# Mutational analysis of a nanobody against a Pseudoalteromonas DUF3775 domain-containing protein

Target, the DUF3775 domain-containing protein: MNKQQALAEFVTFGPHKAQALNILLSDNSAVSLAISKAMLSVVLAKYLSGEIDEDELENWAGFVELRDEVDCTLIEDYLYALNNPELMGGINLDSIGNMLKLIKG

Starting nanobody, numbered sequentially: QVQLVESGGGLVQTGDSLRLSCAASGRTSSTFLMGWFRQAPGKERELVAAIYAGSGSSYYADFAKGRFTISRDNAKNMLYLRMSSLKPEDTAVYYCAAISNSGGGSSLRDIAYWGQGTQVTVSS

All structures and binding effects described here come from computation, not measurement.

## N101L and R109S

N101L with R109S, both in CDR3, is predicted to be helpful. Binder Asn101 hydrogen-bonds to target Arg67, whereas leucine packs against target Phe63 and Leu66, a nonpolar surface that plausibly suits it better. Ser109 gives up arginine's hydrogen bond and packing with target Asn28. Neither mutation is tested alone, and the pair becomes the parent.

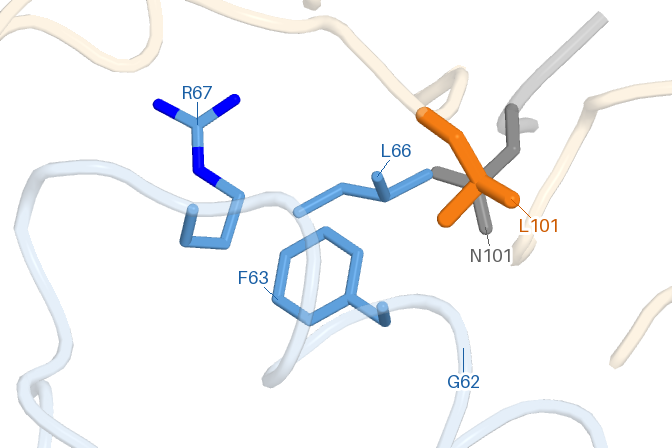
N101L beside target Phe63, Leu66 and Arg67, with the old side chain gray, the new one orange and target residues blue. Only one of the repeated predictions is pictured each time, with dashes for its possible hydrogen bonds; the text goes by what most predictions agree on, which may be fewer bonds.

## G54V and S107D

Combining G54V in CDR2 with S107D in CDR3 makes the modelled interface deteriorate sharply, leaving no reliable binding geometry. In the parent, Gly54 grazes target Asp55 and Asn59, and Ser107 rests on target Asn28. Aspartate may be repelled by nearby target carboxylates, but valine could equally be responsible.

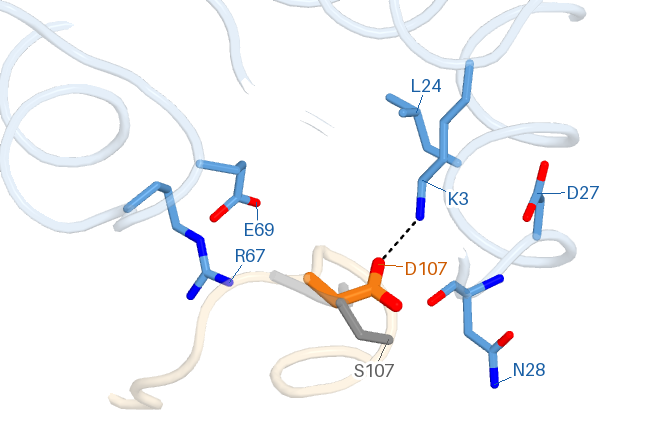
S107D with target Asp27, Asn28 and Glu69.

## G54R and Y59Q

The CDR2 pair G54R and Y59Q is predicted to be very harmful, and no dependable complex emerges. Glutamine removes the binder ring that lies against target Lys17 and Ala18, while arginine adds a long side chain where glycine had none. Their effects cannot be separated.

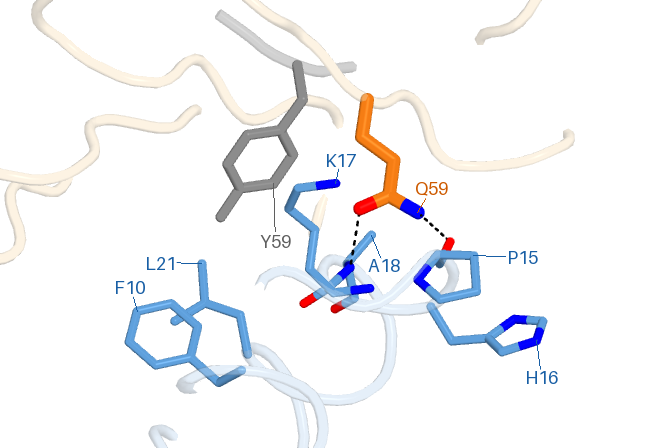
Y59Q with target Lys17, Ala18 and Leu21.

## Y59L, G103I and S106G

With Y59L, G103I and S106G, the modelled interface deteriorates greatly. Binder Leu59 keeps tyrosine's contacts, Ile103 finds no steady partner, and Gly106 forms backbone hydrogen bonds with target Leu66, Arg67 and Asp68. However, binder Phe37 loses target Leu21, and binder Leu108 loses target Leu25. The new bonds may not repay that hydrophobic packing, though the contacts hardly explain so large a drop.

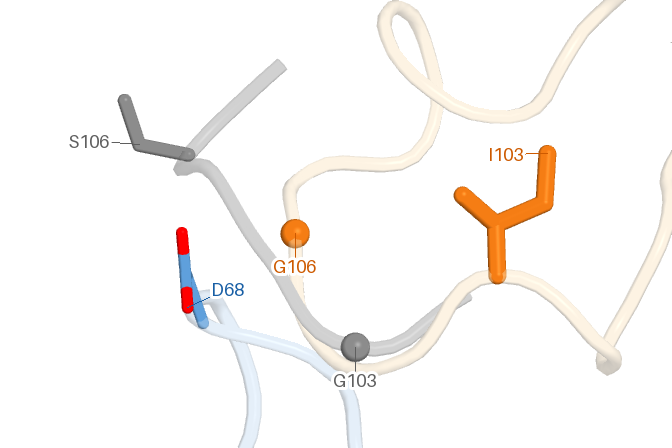
S106G and G103I near target Asp68, with the old binder laid onto the new pose.

## L101E and S106V

L101E plus S106V is predicted to be harmful. Glutamate abandons leucine's packing on target Phe63 and Leu66 and only brushes Leu66 and Arg67, consistent with a charge being poorly suited to this patch. Binder Val106, like the serine before it, makes only marginal contact.

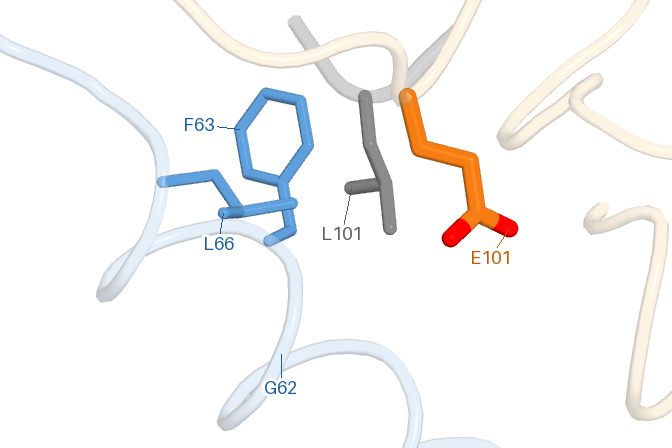
L101E with target Gly62, Phe63 and Leu66.

## S102M and S106V

The modelled interface also deteriorates when S102M accompanies S106V. Neither serine nor methionine at binder position 102 engages the target steadily, and Val106 merely skims target Arg67 and Glu69. Valine is common to this variant and the last, which makes it a suspect, but the contacts reveal no clear cause.

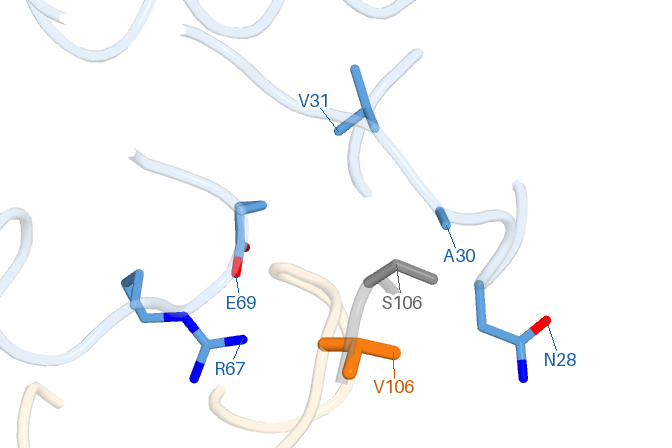
S106V with target Ala30, Val31, Arg67 and Glu69.

## S57N and G105E

For S57N with G105E, the predicted harm is large, and the nanobody has no reliable placement. The parent's Ser57 hydrogen-bonds to target Glu56, and its Gly105 lies beside target Arg67, Asp68 and Glu69. Glutamate there could meet like charges or restrict a turn that needs glycine's flexibility.

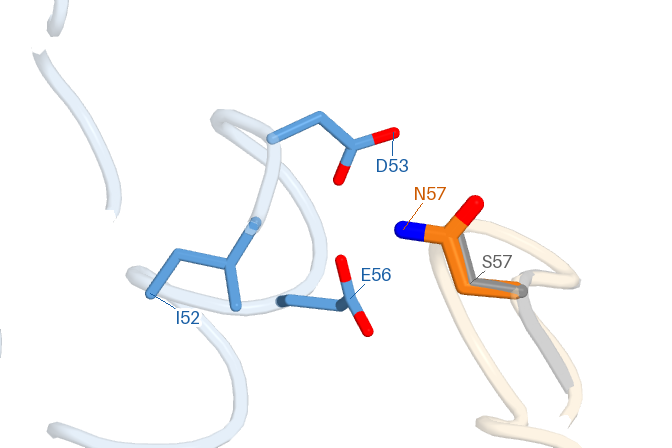
S57N near target Asp53 and Glu56, with the variant laid onto the parent's pose.

## F32V, Y52V and S102R

F32V, Y52V and S102R together are predicted to be harmful, and the nanobody shifts. In CDR1, Val32 loses phenylalanine's packing on target Phe10, Asn59 and Phe63. Binder Val52 touches target Lys17 in place of Phe13 and Glu56. Arg102 gains a hydrogen bond to target Asn59, apparently too little to offset two missing aromatic rings.

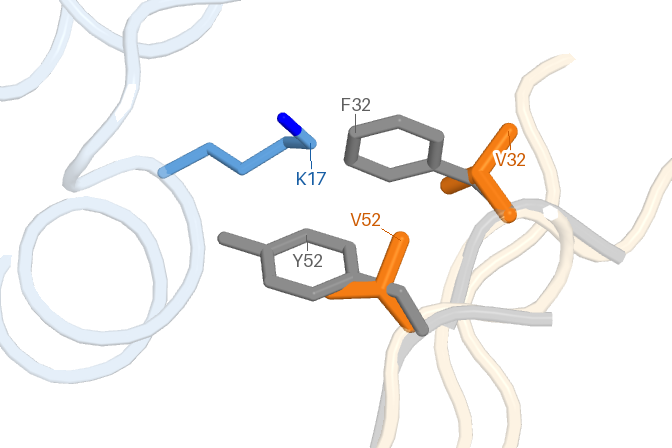
F32V and Y52V near target Lys17, with the old binder laid onto the new pose.

## G54N and S106L

Under G54N and S106L, the modelled interface deteriorates severely and no credible arrangement remains. Both original binder residues touch the target only lightly, so lost side-chain contacts are an unlikely cause. Altered loop shape or crowding is possible.

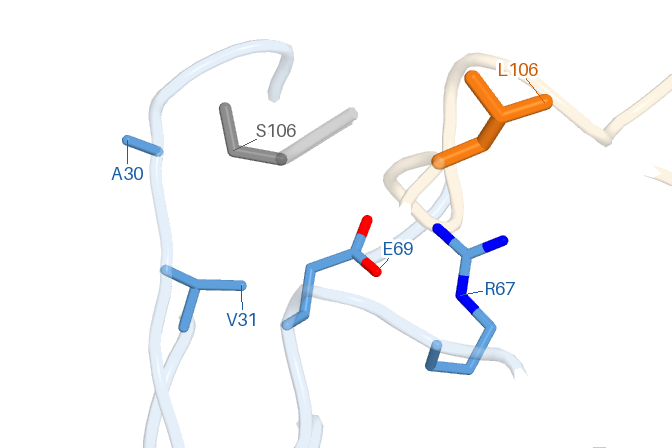
S106L near target Val31, Arg67 and Glu69, with the variant laid onto the parent's pose.

## G54D and S106W

G54D with S106W is likewise predicted to be very harmful, without a trustworthy complex. Aspartate would bring negative charge near target Asp55, and tryptophan would put a bulky ring beside the target's Arg67–Glu69 loop. Either could be at fault.

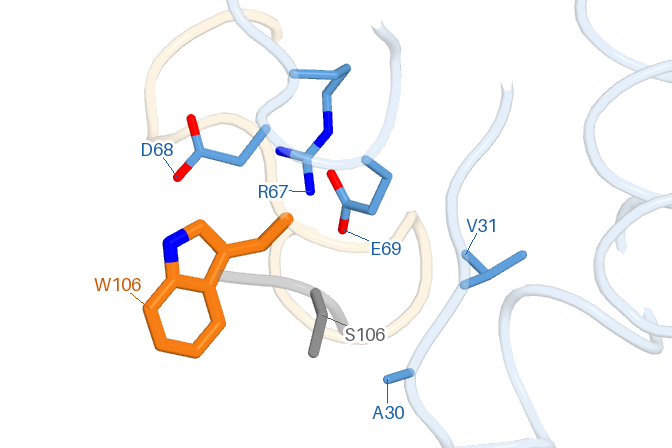
S106W near target Arg67, Asp68 and Glu69, with the variant laid onto the parent's pose.

## S55Y and Y59L

S55Y and Y59L are predicted to be harmless but bring no clear gain, so the parent stays. Binder Tyr55 trades serine's packing on target Glu56 for glancing contact with Asp53 and Asp55. Leu59 again covers target Lys17 and Ala18, suggesting that an aliphatic side chain suffices and that Y59L alone did not cause the earlier drop.

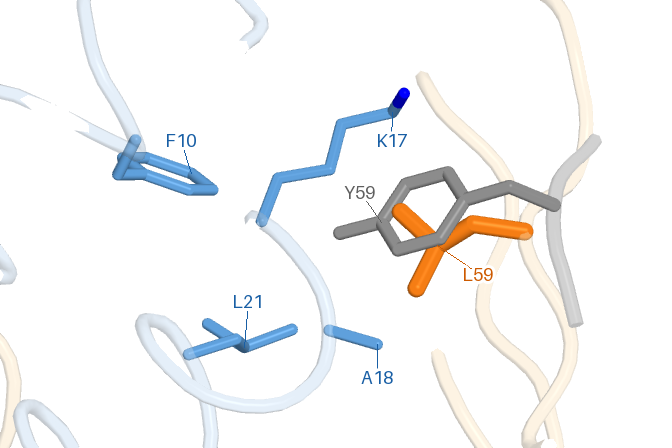
Y59L with target Lys17, Ala18 and Leu21.

## L33V and Y52Q

The modelled interface is about as good with L33V and Y52Q, which are not retained. In CDR1, the shorter Val33 keeps target Phe10 but loses Leu21, which binder Tyr59 now reaches, perhaps compensating. Gln52 keeps target Glu56 but loses Phe13, so this ring appears dispensable here.

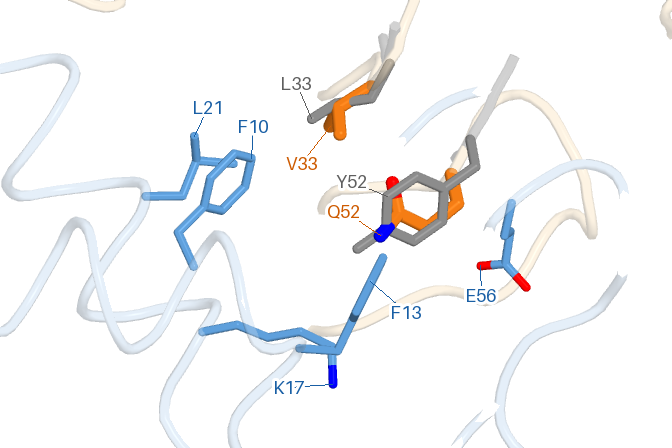
Y52Q and L33V with target Phe10, Phe13, Leu21 and Glu56.

## S57R, S107T and S109R

The modelled interface improves with S57R, S107T and S109R, and this variant becomes the parent. Binder Arg57 exchanges serine's hydrogen bond to target Glu56 for packing on Glu51 and a bond to its backbone; positive charge plausibly suits this acidic region. Thr107 packs on target Glu69 instead of Asn28, and the restored Arg109 lies against target Leu25. Binder Ser106 also regains a backbone bond with target Asp68. No one mutation can be credited.

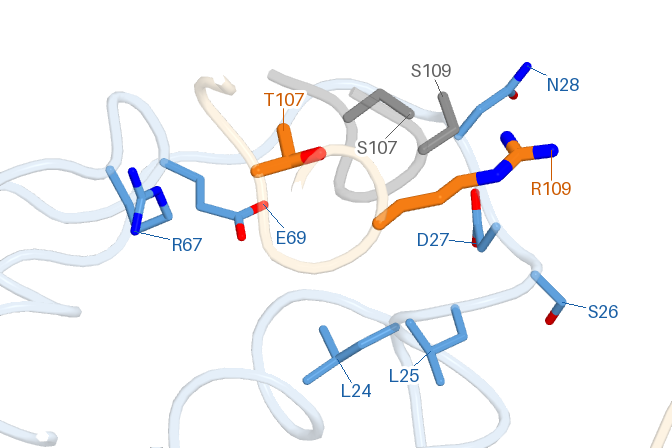
S109R and S107T with target Leu25, Asn28 and Glu69.

## G54Q, S106T and I111A

G54Q, S106T and I111A are predicted to be harmless overall, and the parent is unchanged. Binder Gln54 packs on target Asp55, showing that the position can accept a sizeable side chain. Thr106 keeps the backbone bond to target Asp68 and adds bonds to Leu66 and Arg67. In CDR3, Ala111 forfeits isoleucine's packing on target Phe63 and Arg67, so gains and losses may cancel.

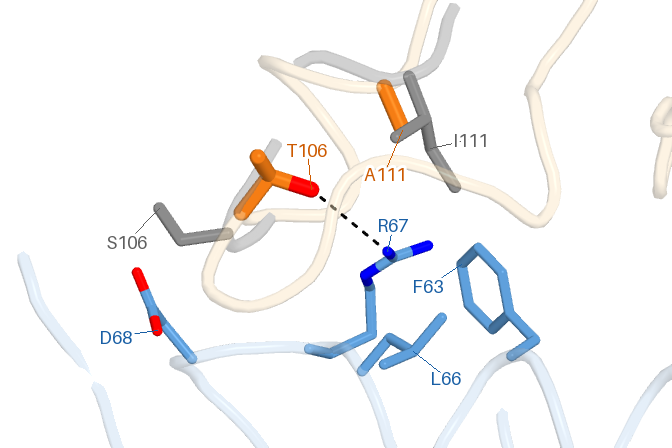
S106T and I111A with target Phe63, Leu66, Arg67 and Asp68.

## T31I and I111L

T31I with I111L is predicted to be helpful, and both are carried forward. CDR1 position 31 has no steady target contact before or after, and Leu111 covers target Phe63 and Arg67 as isoleucine did. The benefit may be indirect: binder Ile99 gains packing on target Leu25 and Arg109 bonds to that residue's backbone, although binder Phe32 loses target Phe63.

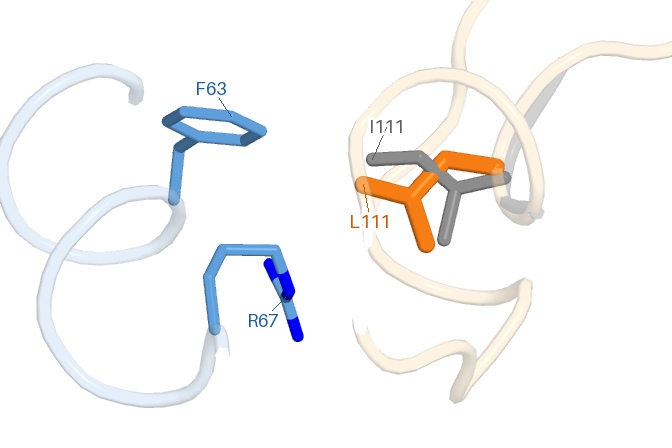
I111L with target Phe63 and Arg67.

## G105D and S106Q

Introducing G105D and S106Q makes the modelled interface deteriorate drastically, with no dependable binding geometry. The parent's Gly105 and Ser106 use their backbones to hydrogen-bond with target Arg67 and Asp68. Larger side chains may disturb this pairing, and both variants with an acid at binder position 105 fare badly, though each carries a second mutation.

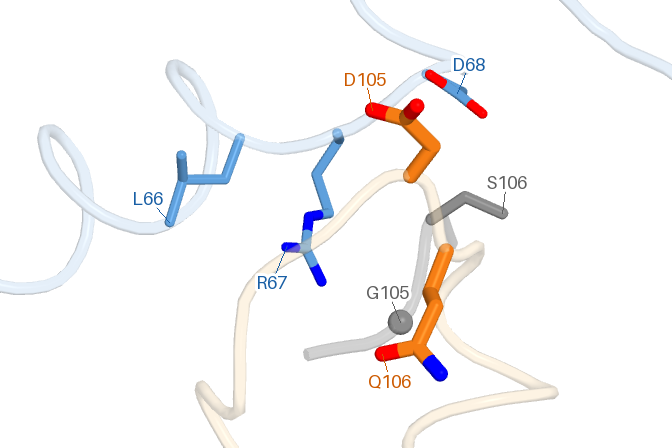
S106Q and G105D with target Leu66, Arg67 and Asp68.

## G54S and S102D

With G54S and S102D, the modelled interface improves, and both are kept. Where binder Gly54 only grazed target Asp53 and Asp55, serine hydrogen-bonds to both, as suits a small hydroxyl donor among acidic residues. Binder Ser106 gains a further bond to target Asp68. Asp102, like the serine it replaces, has no steady contact, so Ser54 is the likelier contributor, although it is not isolated.

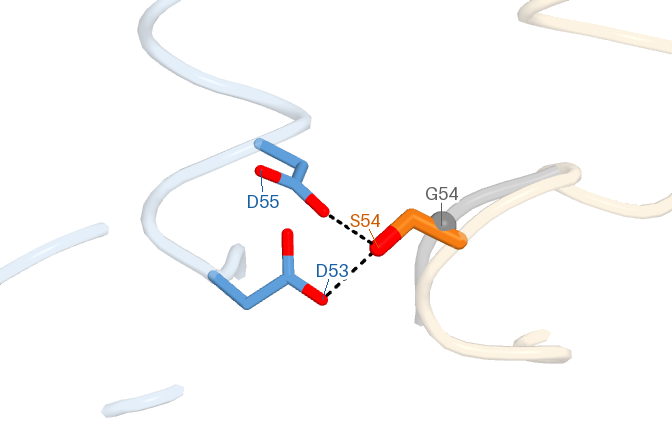
G54S with target Asp53 and Asp55.

## Final design and target preferences

This last variant is the best overall, with a confidently modelled interface predicted to be far better than the starting one. It carries T31I, G54S, S57R, N101L, S102D, S107T and I111L.

Final nanobody: QVQLVESGGGLVQTGDSLRLSCAASGRTSSIFLMGWFRQAPGKERELVAAIYASSGRSYYADFAKGRFTISRDNAKNMLYLRMSSLKPEDTAVYYCAAISLDGGGSTLRDLAYWGQGTQVTVSS

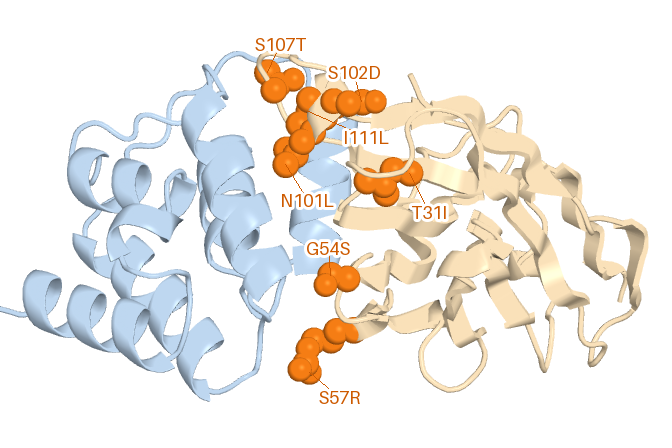
The final complex, with the target pale blue, the binder pale orange and side chains that differ from the start as orange spheres.

The predictions favor hydrophobic coverage of the target's helices. Binder Leu101, Leu108 and Leu111 meet target Phe63, while Leu33, Ile99, Leu108 and framework Phe37, Leu47 and Trp114 share the surface formed by target Phe10, Leu21 and Leu25. Tyrosine or leucine at binder position 59 covers target Lys17 and Ala18, and Phe32 appears worth keeping.

At the polar edges, the models favor hydrogen-bond donors in CDR2 (Ser54, Ser55 and Arg57) facing the acidic target stretch from Glu51 to Glu56. In CDR3, they favor glycine at 105 and serine or threonine at 106, allowing backbone pairing with the target loop around Arg67 and Asp68.

The predictions argue against acids at binder positions 54, 101, 105 and 107, large or hydrophobic residues at 106, and shrinking both Phe32 and Tyr52 to valine. Because every variant combines mutations, these single-position preferences remain inferences.